Client: The target is an acetyltransferase from Bacilli: MNYIWNNDTLSLHDGDTLVAEIGFSTIDDGNTYVVERTWVSDAYRGQGIAGKITTTFITRVQEEGKKLLPLCTYTNKFMQKHPEYADLLAKK

The starting nanobody is: QVQLVESGGGLVQAGGSLRLSCAASGSDSDDFTMGWYRQAPGKQRELVAAIMQEGTIFYADSVKGRFTLSRDNAKNTVYLQMNSLKPEDTAVYYCNVIMDGWYWGQGTQVTVSS

Structure prediction before any mutation:
Amino acid sequence: MNYIWNNDTLSLHDGDTLVAEIGFSTIDDGNTYVVERTWVSDAYRGQGIAGKITTTFITRVQEEGKKLLPLCTYTNKFMQKHPEYADLLAKK
Amino acid sequence: QVQLVESGGGLVQAGGSLRLSCAASGSDSDDFTMGWYRQAPGKQRELVAAIMQEGTIFYADSVKGRFTLSRDNAKNTVYLQMNSLKPEDTAVYYCNVIMDGWYWGQGTQVTVSS
């Protein structure tokens, strides 16, 4: 499976099949990633894919030295469960 | 089947105030983010303010101190109090709900005249 970064999405593909996708935007002159949606194909649910794509996204944000605003319910709950990433959360 | 009903837009003089509201219906829970985006003519839609399911509130820098977002969980309704309005705030304001998908209202026009 391959991750593909586009202008406003992170997509996970199994060959030609879209498996999962994170939709995002940026604010603060590109210094804060806003996670707006997290989607996993029905055919691939129950395999931990939402957690894997979210971890991949967060790791990229961390490597770039940027902040995260988790509007998406899944990502928000993920951040609550993973306090090791709390420093990435954008200030109020 | 989530439905969003927006209200409160209109025409106002610079320095004035408006209050937008957005009621979400068709959901069995209040475990979702609600907020507002806006789109001015010829510009991309931008995040204005959001309140996450755990209660954290975000404001865009351009509206901090002027706009106040609040939420009535019993009614699944979010309110955007907009004070000290500027012509630059002129836009269509869209209510947004994020849960297992994301949902948009039809938009309400806010026009601030100088």
């Amino acid at each position: 499976m391959n991750y593909i970064w586009n202008n406003d999405t992170l997509s996970l593909h199994d060959g030609d099949t879209l498996v999962a996708e994170i939709g995002f935007s940026t604010i603060d002159d590109g210094n804060t990633y806003v996670v707006e949606r997290t989607w996993v194909s029905d055919a691939y649910r129950g395999q931990g894919i939402a957690g894997k794509i979210t971890t991949t996204f967060i790791t990229r944000v961390q490597e770039e030295g940027k902040k995260l605003l988790p509007l998406c319910t899944y990502t928000n709950k993920f951040m609550q469960k993973h306090p090791e990433y709390a420093d990435l959360l954008a200030k109020k | 089947q989530v439905q969003l009903v927006e209200s409160g837009g209109g025409l106002v003089q610079a320095g004035g105030s408006l209050r937008l509201s957005c009621a979400a219906s068709g959901s069995d829970s209040d475990d979702f983010t609600m907020g507002w985006y806006r789109q001015a003519p010829g510009k991309q839609r931008e995040l204005v303010a959001a309140i996450m399911q755990e209660g954290t509130i975000f404001y865009a820098d351009s509206v901090k101190g002027r706009f106040t977002l609040s939420r009535d969980n019993a009614k699944n309704t979010v309110y955007l109090q907009m004070n000290s309005l500027k012509p630059e705030d002129t836009a269509v304001y869209y209510c947004n709900v994020i849960m297992d998908g994301w949902y948009w209202g039809q938009g309400t026009q806010v026009t601030v005249s100088s």

Consultant: All structures and outcomes here are computed rather than measured, with each effect coming from a comparison of predicted interfaces.

Client: Numbering each chain sequentially, what does Q53L+F58W do to the nanobody?

Consultant: Both positions lie in CDR2, where Gln53 hydrogen-bonds to target Asn76 and Phe58 rests against target Ile27 and Leu69. The mutant ranks about the same, so the parent sequence stays. Leu53 loses the hydrogen bond but touches target Asn76 and Lys77, while Trp58 keeps the same hydrophobic partners. That bond appears dispensable.

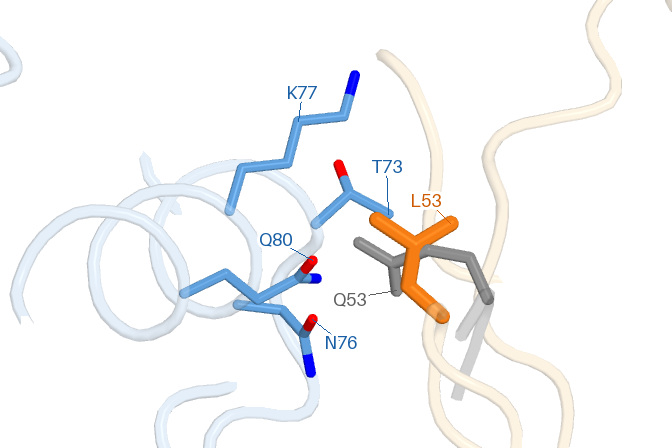
Q53L beside target Asn76 and Lys77, with the old side chain gray, the new one orange and target residues blue. In every panel, a dashed line is a polar contact in that particular model; only those that persist from model to model count as bonds in the text.

Client: What about W102Y?

Consultant: Trp102, in CDR3, lies against target Glu36 and Arg37. Predicted binding is essentially unchanged, and the swap is not kept. Tyr102 hydrogen-bonds to Glu36 but loses the Arg37 contact, perhaps an even trade of ring surface for a polar bond.

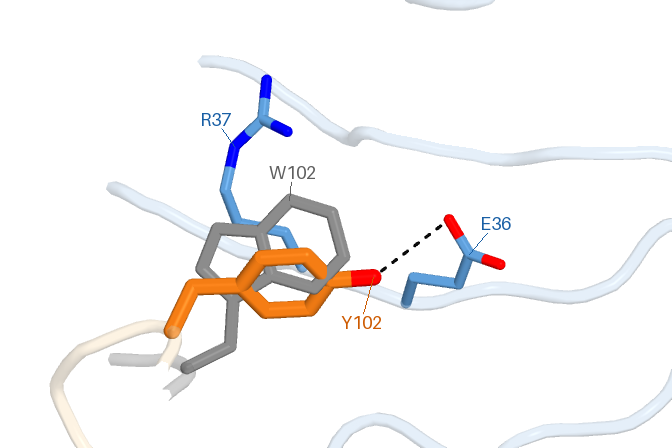
W102Y next to target Glu36 and Arg37.

Client: And I57W+M99S?

Consultant: Ile57 in CDR2 only grazes target Lys92, as Met99 in CDR3 does target Thr73. This mutant ranks level with the parent sequence and is set aside. Both new side chains remain peripheral. Elsewhere, binder Tyr37 and Leu47 gain packing, possibly offsetting the loss of binder Asp31's salt bridge to target Lys77 and binder Gln53's hydrogen bond.

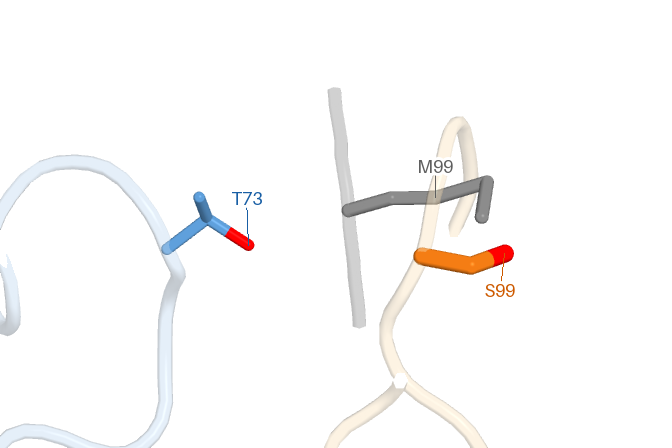
M99S near target Thr73.

Client: How does T33W fare?

Consultant: Thr33, in CDR1, sits against target Leu71 and hydrogen-bonds to its backbone. The mutant ranks far lower and is dropped. It has no reliable predicted placement, so I can only infer that the bulky indole does not fit where threonine does.

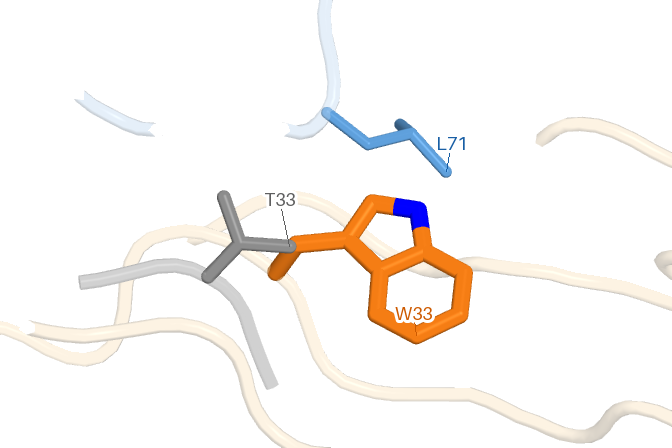
T33W beside target Leu71.

Client: What about T33V at the same position?

Consultant: This replaces the hydroxyl of Thr33, the partner of target Leu71, with a methyl group. The ranking hardly moves, and threonine stays. Val33 only brushes Leu71. Binder Leu47 and Asp61 gain contacts, while binder Asp31, Phe58 and Ile98 lose some. Taken with tryptophan, this suggests that small size matters more here than the hydrogen bond.

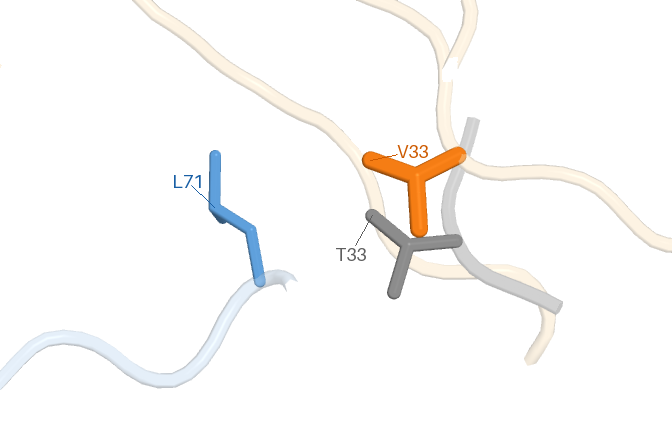
T33V beside target Leu71.

Client: What happens with I98G?

Consultant: Ile98, in CDR3, contacts target Glu36, Leu71 and Cys72, and its backbone hydrogen-bonds to target Thr73. Predicted binding stays about the same, and the swap is not carried forward. Gly98 loses the packing but keeps the backbone bond, which needs no side chain. The contacts do not explain why the loss costs so little.

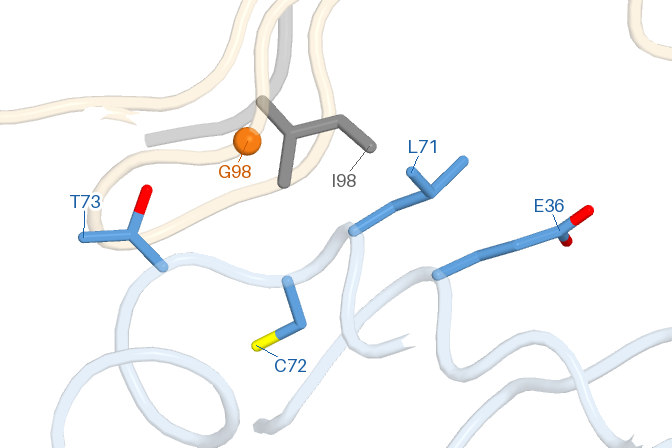
I98G among target Glu36, Leu71, Cys72 and Thr73.

Client: And F58Q+I98F?

Consultant: Binder Phe58 covers target Ile27 and Leu69, and binder Ile98 meets target Glu36, Leu71, Cys72 and Thr73. The pair is predicted to weaken binding greatly and is discarded. No trustworthy bound arrangement emerges. Polar glutamine may suit the hydrophobic patch poorly, or Phe98 may crowd its neighbors, but the effects cannot be separated.

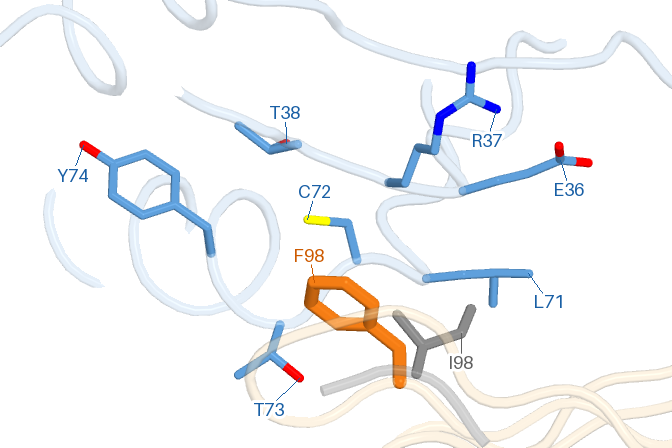
I98F with target Glu36, Leu71, Cys72, Thr73 and nearby residues.

Client: What does F32W+F58W give?

Consultant: Phe32, in CDR1, has only glancing contact with target Thr73, while binder Phe58 lies on target Ile27 and Leu69. The result is roughly a tie, leaving the parent sequence in place. Trp32 makes no lasting contact, and Trp58 again covers the same patch, which seems to accept either aromatic ring.

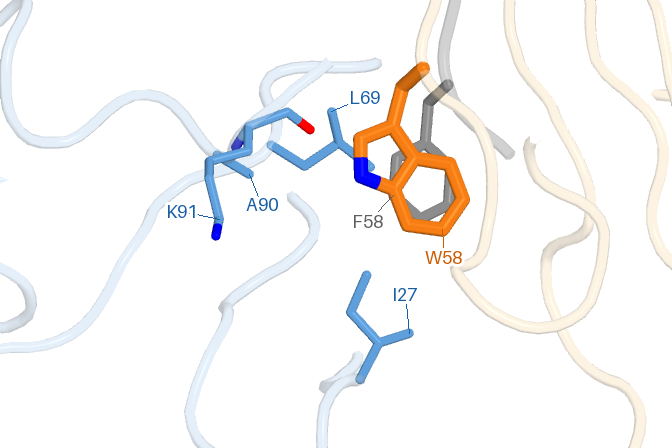
F58W near target Ile27, Leu69, Ala90 and Lys91.

Client: How about M52W?

Consultant: Met52, in CDR2, leans on target Leu71. The mutant ranks higher and becomes the parent sequence. Trp52 spreads across target Leu69, Pro70, Leu71 and Asn76 and hydrogen-bonds to the Pro70 backbone. Indole offers both a broad nonpolar face and an NH donor, which probably outweigh losing binder Gln53's bond to Asn76 and binder Ile98's contact with target Glu36.

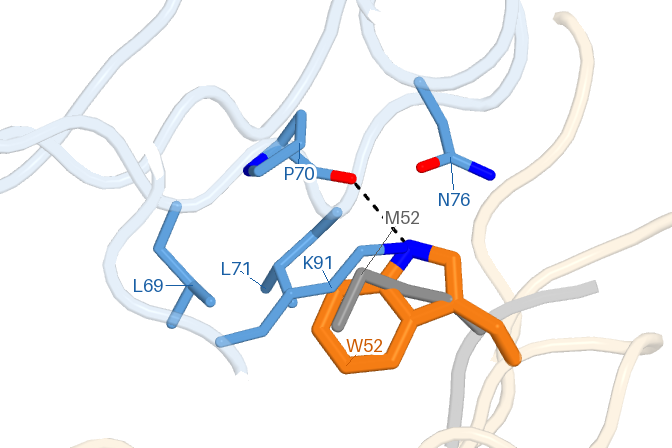
M52W among target Leu69, Pro70, Leu71 and Asn76.

Client: What does W52T do?

Consultant: It removes the binder ring that spans target Leu69 to Leu71 and bonds to Pro70. Modelled binding weakens sharply, so Trp52 stays. The nanobody cannot be placed with confidence. Threonine is probably too short to cover that surface or reach the backbone.

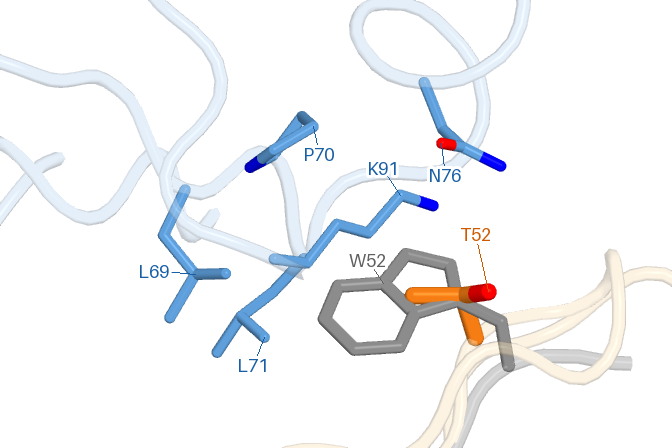
W52T laid onto the pose of the parent sequence, near target Leu69, Pro70 and Leu71.

Client: And T56Q+F58L?

Consultant: In CDR2, Thr56 skims target Lys92, and Phe58 sits on target Ile27 and Leu69. This mutant ranks far lower and is not kept. There is no dependable complex to inspect. Leucine is still hydrophobic, so the patch may need a broad ring, although the swap at 56 could also be responsible.

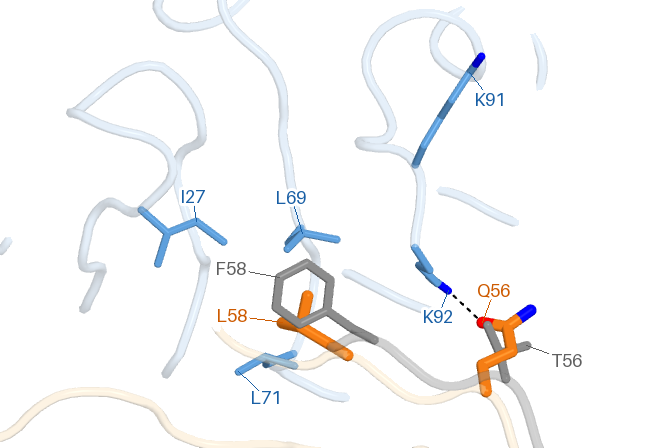
T56Q+F58L near target Ile27, Leu69, Lys91 and Lys92.

Client: What about F32S+F58R?

Consultant: Binder Phe32 scarcely reaches target Thr73, whereas binder Phe58 has its hydrophobic partners, target Ile27 and Leu69. The prediction is much weaker binding, and the parent sequence stands. The binding geometry is uncertain. A charge on that nonpolar patch is a plausible cause, but Ser32 might also unsettle CDR1.

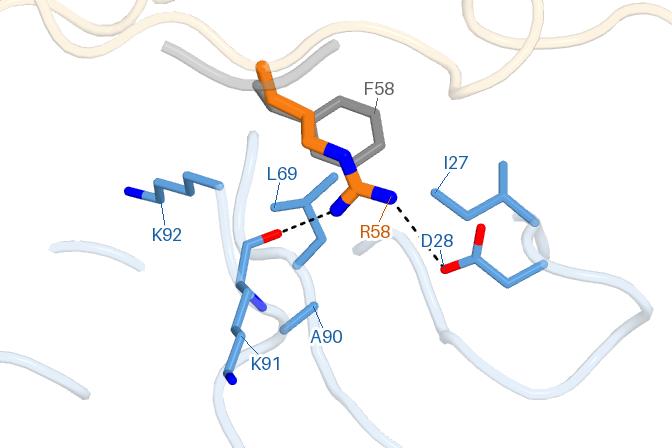
F58R near target Ile27, Asp28 and Leu69.

Client: How does I98M do?

Consultant: In the current parent sequence, Ile98 touches target Leu71 and Cys72. The swap is predicted to strengthen binding and is carried forward. Met98 keeps the Leu71 contact, and its backbone hydrogen-bonds to target Thr73. An unbranched, flexible side chain may let the loop settle more comfortably. Since glycine is tolerated in the starting design, fit seems a likelier reason than sheer bulk.

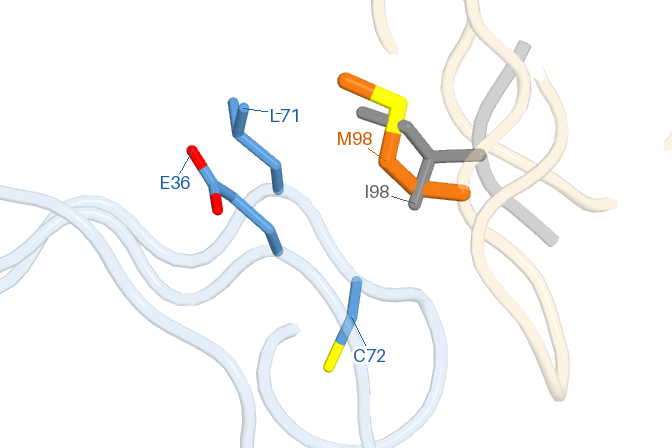
I98M beside target Glu36, Leu71 and Cys72.

Client: What happens with M99D?

Consultant: Binder Met99 makes only faint contact with target Thr73. The ranking is essentially unchanged, so methionine stays. Asp99 just brushes target Cys72 and Thr73, suggesting that this side chain contributes little. Elsewhere, binder Trp52, Glu54 and Thr56 pick up target Lys91, and Thr56 leaves target Lys92, with no clear net benefit.

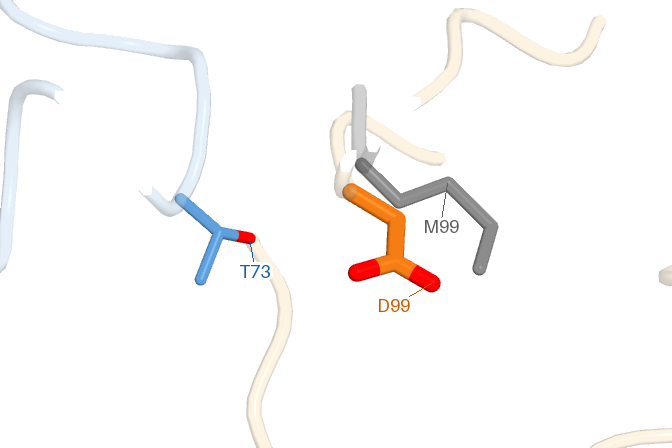
M99D near target Thr73.

Client: And I57T+W102P?

Consultant: Binder Ile57 grazes target Lys92, and binder Trp102 rests on target Glu36 and Arg37. The mutant ranks higher, and both swaps join the parent sequence. Thr57 and Pro102 hardly contact the target themselves. However, binder Met98 now meets Glu36, and binder Met99 and Asp100 form backbone-to-backbone hydrogen bonds with target Thr73 and Thr38, respectively. Proline restricts the backbone and may shape CDR3 for that pairing, though neither swap is tested alone.

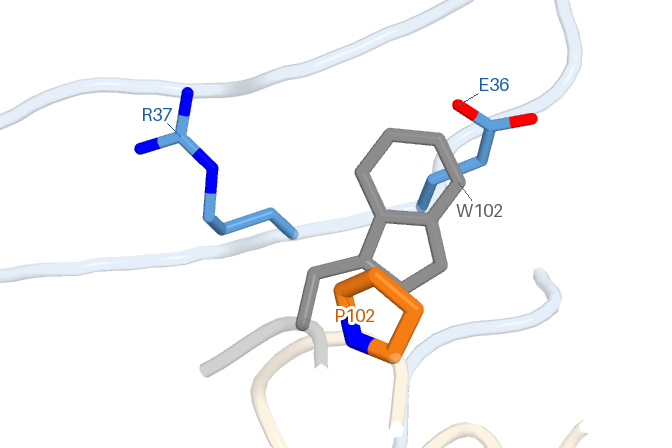
W102P next to target Glu36 and Arg37.

Client: What does M98G+D100S give?

Consultant: Binder Met98 lies against target Glu36 and Leu71, and binder Asp100 pairs with the backbone of target Thr38. This mutant ranks far lower and is dropped. Gly98 hydrogen-bonds to target Thr73, but the methionine's packing is gone, binder Met99 loses its backbone pairing, and Ser100 only skims target Arg37 to Trp39. The loop may have shifted. Glycine at 98 is neutral in the starting design, so the cost may come from Ser100 or from this loop's greater reliance on Met98.

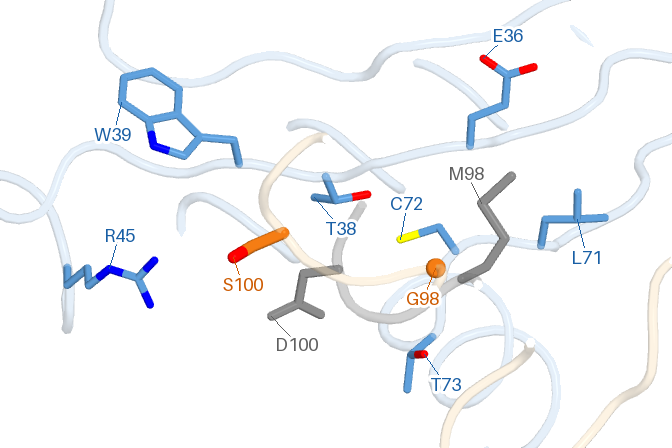
M98G+D100S near target Glu36, Thr38, Leu71 and Thr73.

Client: How about W52E?

Consultant: Binder Trp52 now covers target Leu69, Pro70, Leu71 and Lys91, still bonding to the Pro70 backbone. The swap is predicted to weaken binding greatly and is rejected. Glu52 hydrogen-bonds to target Asn76 but retains none of those contacts. A carboxylate cannot donate a hydrogen bond to a backbone carbonyl, and it probably suits this largely nonpolar surface poorly.

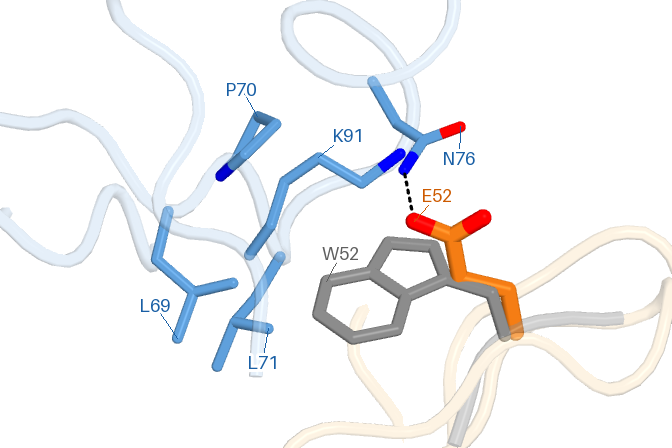
W52E among target Leu69, Pro70, Leu71, Asn76 and Lys91.

Client: Which design is best overall?

Consultant: The one carrying M52W+I57T+I98M+W102P, which ranks far higher than the start and has a confidently predicted interface: QVQLVESGGGLVQAGGSLRLSCAASGSDSDDFTMGWYRQAPGKQRELVAAIWQEGTTFYADSVKGRFTLSRDNAKNTVYLQMNSLKPEDTAVYYCNVMMDGPYWGQGTQVTVSS

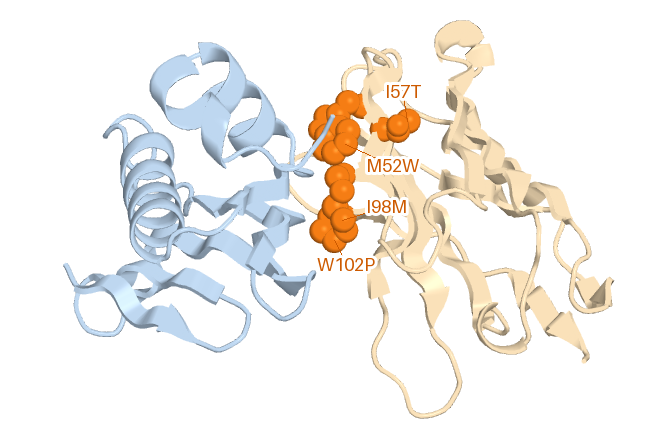
The whole final complex, with the target pale blue, the binder pale orange and the side chains that differ from the start as orange spheres.

Client: So what does this target want from a binder?

Consultant: The predictions favor covering target Leu69, Pro70 and Leu71, along with nearby Ile27. At binder position 52, tryptophan does best among the residues tried, supplying a broad ring and a hydrogen-bond donor. Position 58 appears to want an aromatic, although every swap there comes with a second one. Position 33 suits something small, such as threonine or valine, and 98 favors methionine, with the backbone at 99 and 100 pairing with target Thr73 and Thr38.

Around that core, binder Leu47 contacts target Val34 and Leu71, binder Tyr37 hydrogen-bonds to target Glu36, and binder Asp31 and Glu54 form salt bridges with target Lys77 and Lys91, though no swap tests these directly. The predictions argue against a bulky residue at 33, a short or acidic one at 52 and, less certainly, losing the ring at 58 or trimming 98 and 100 together.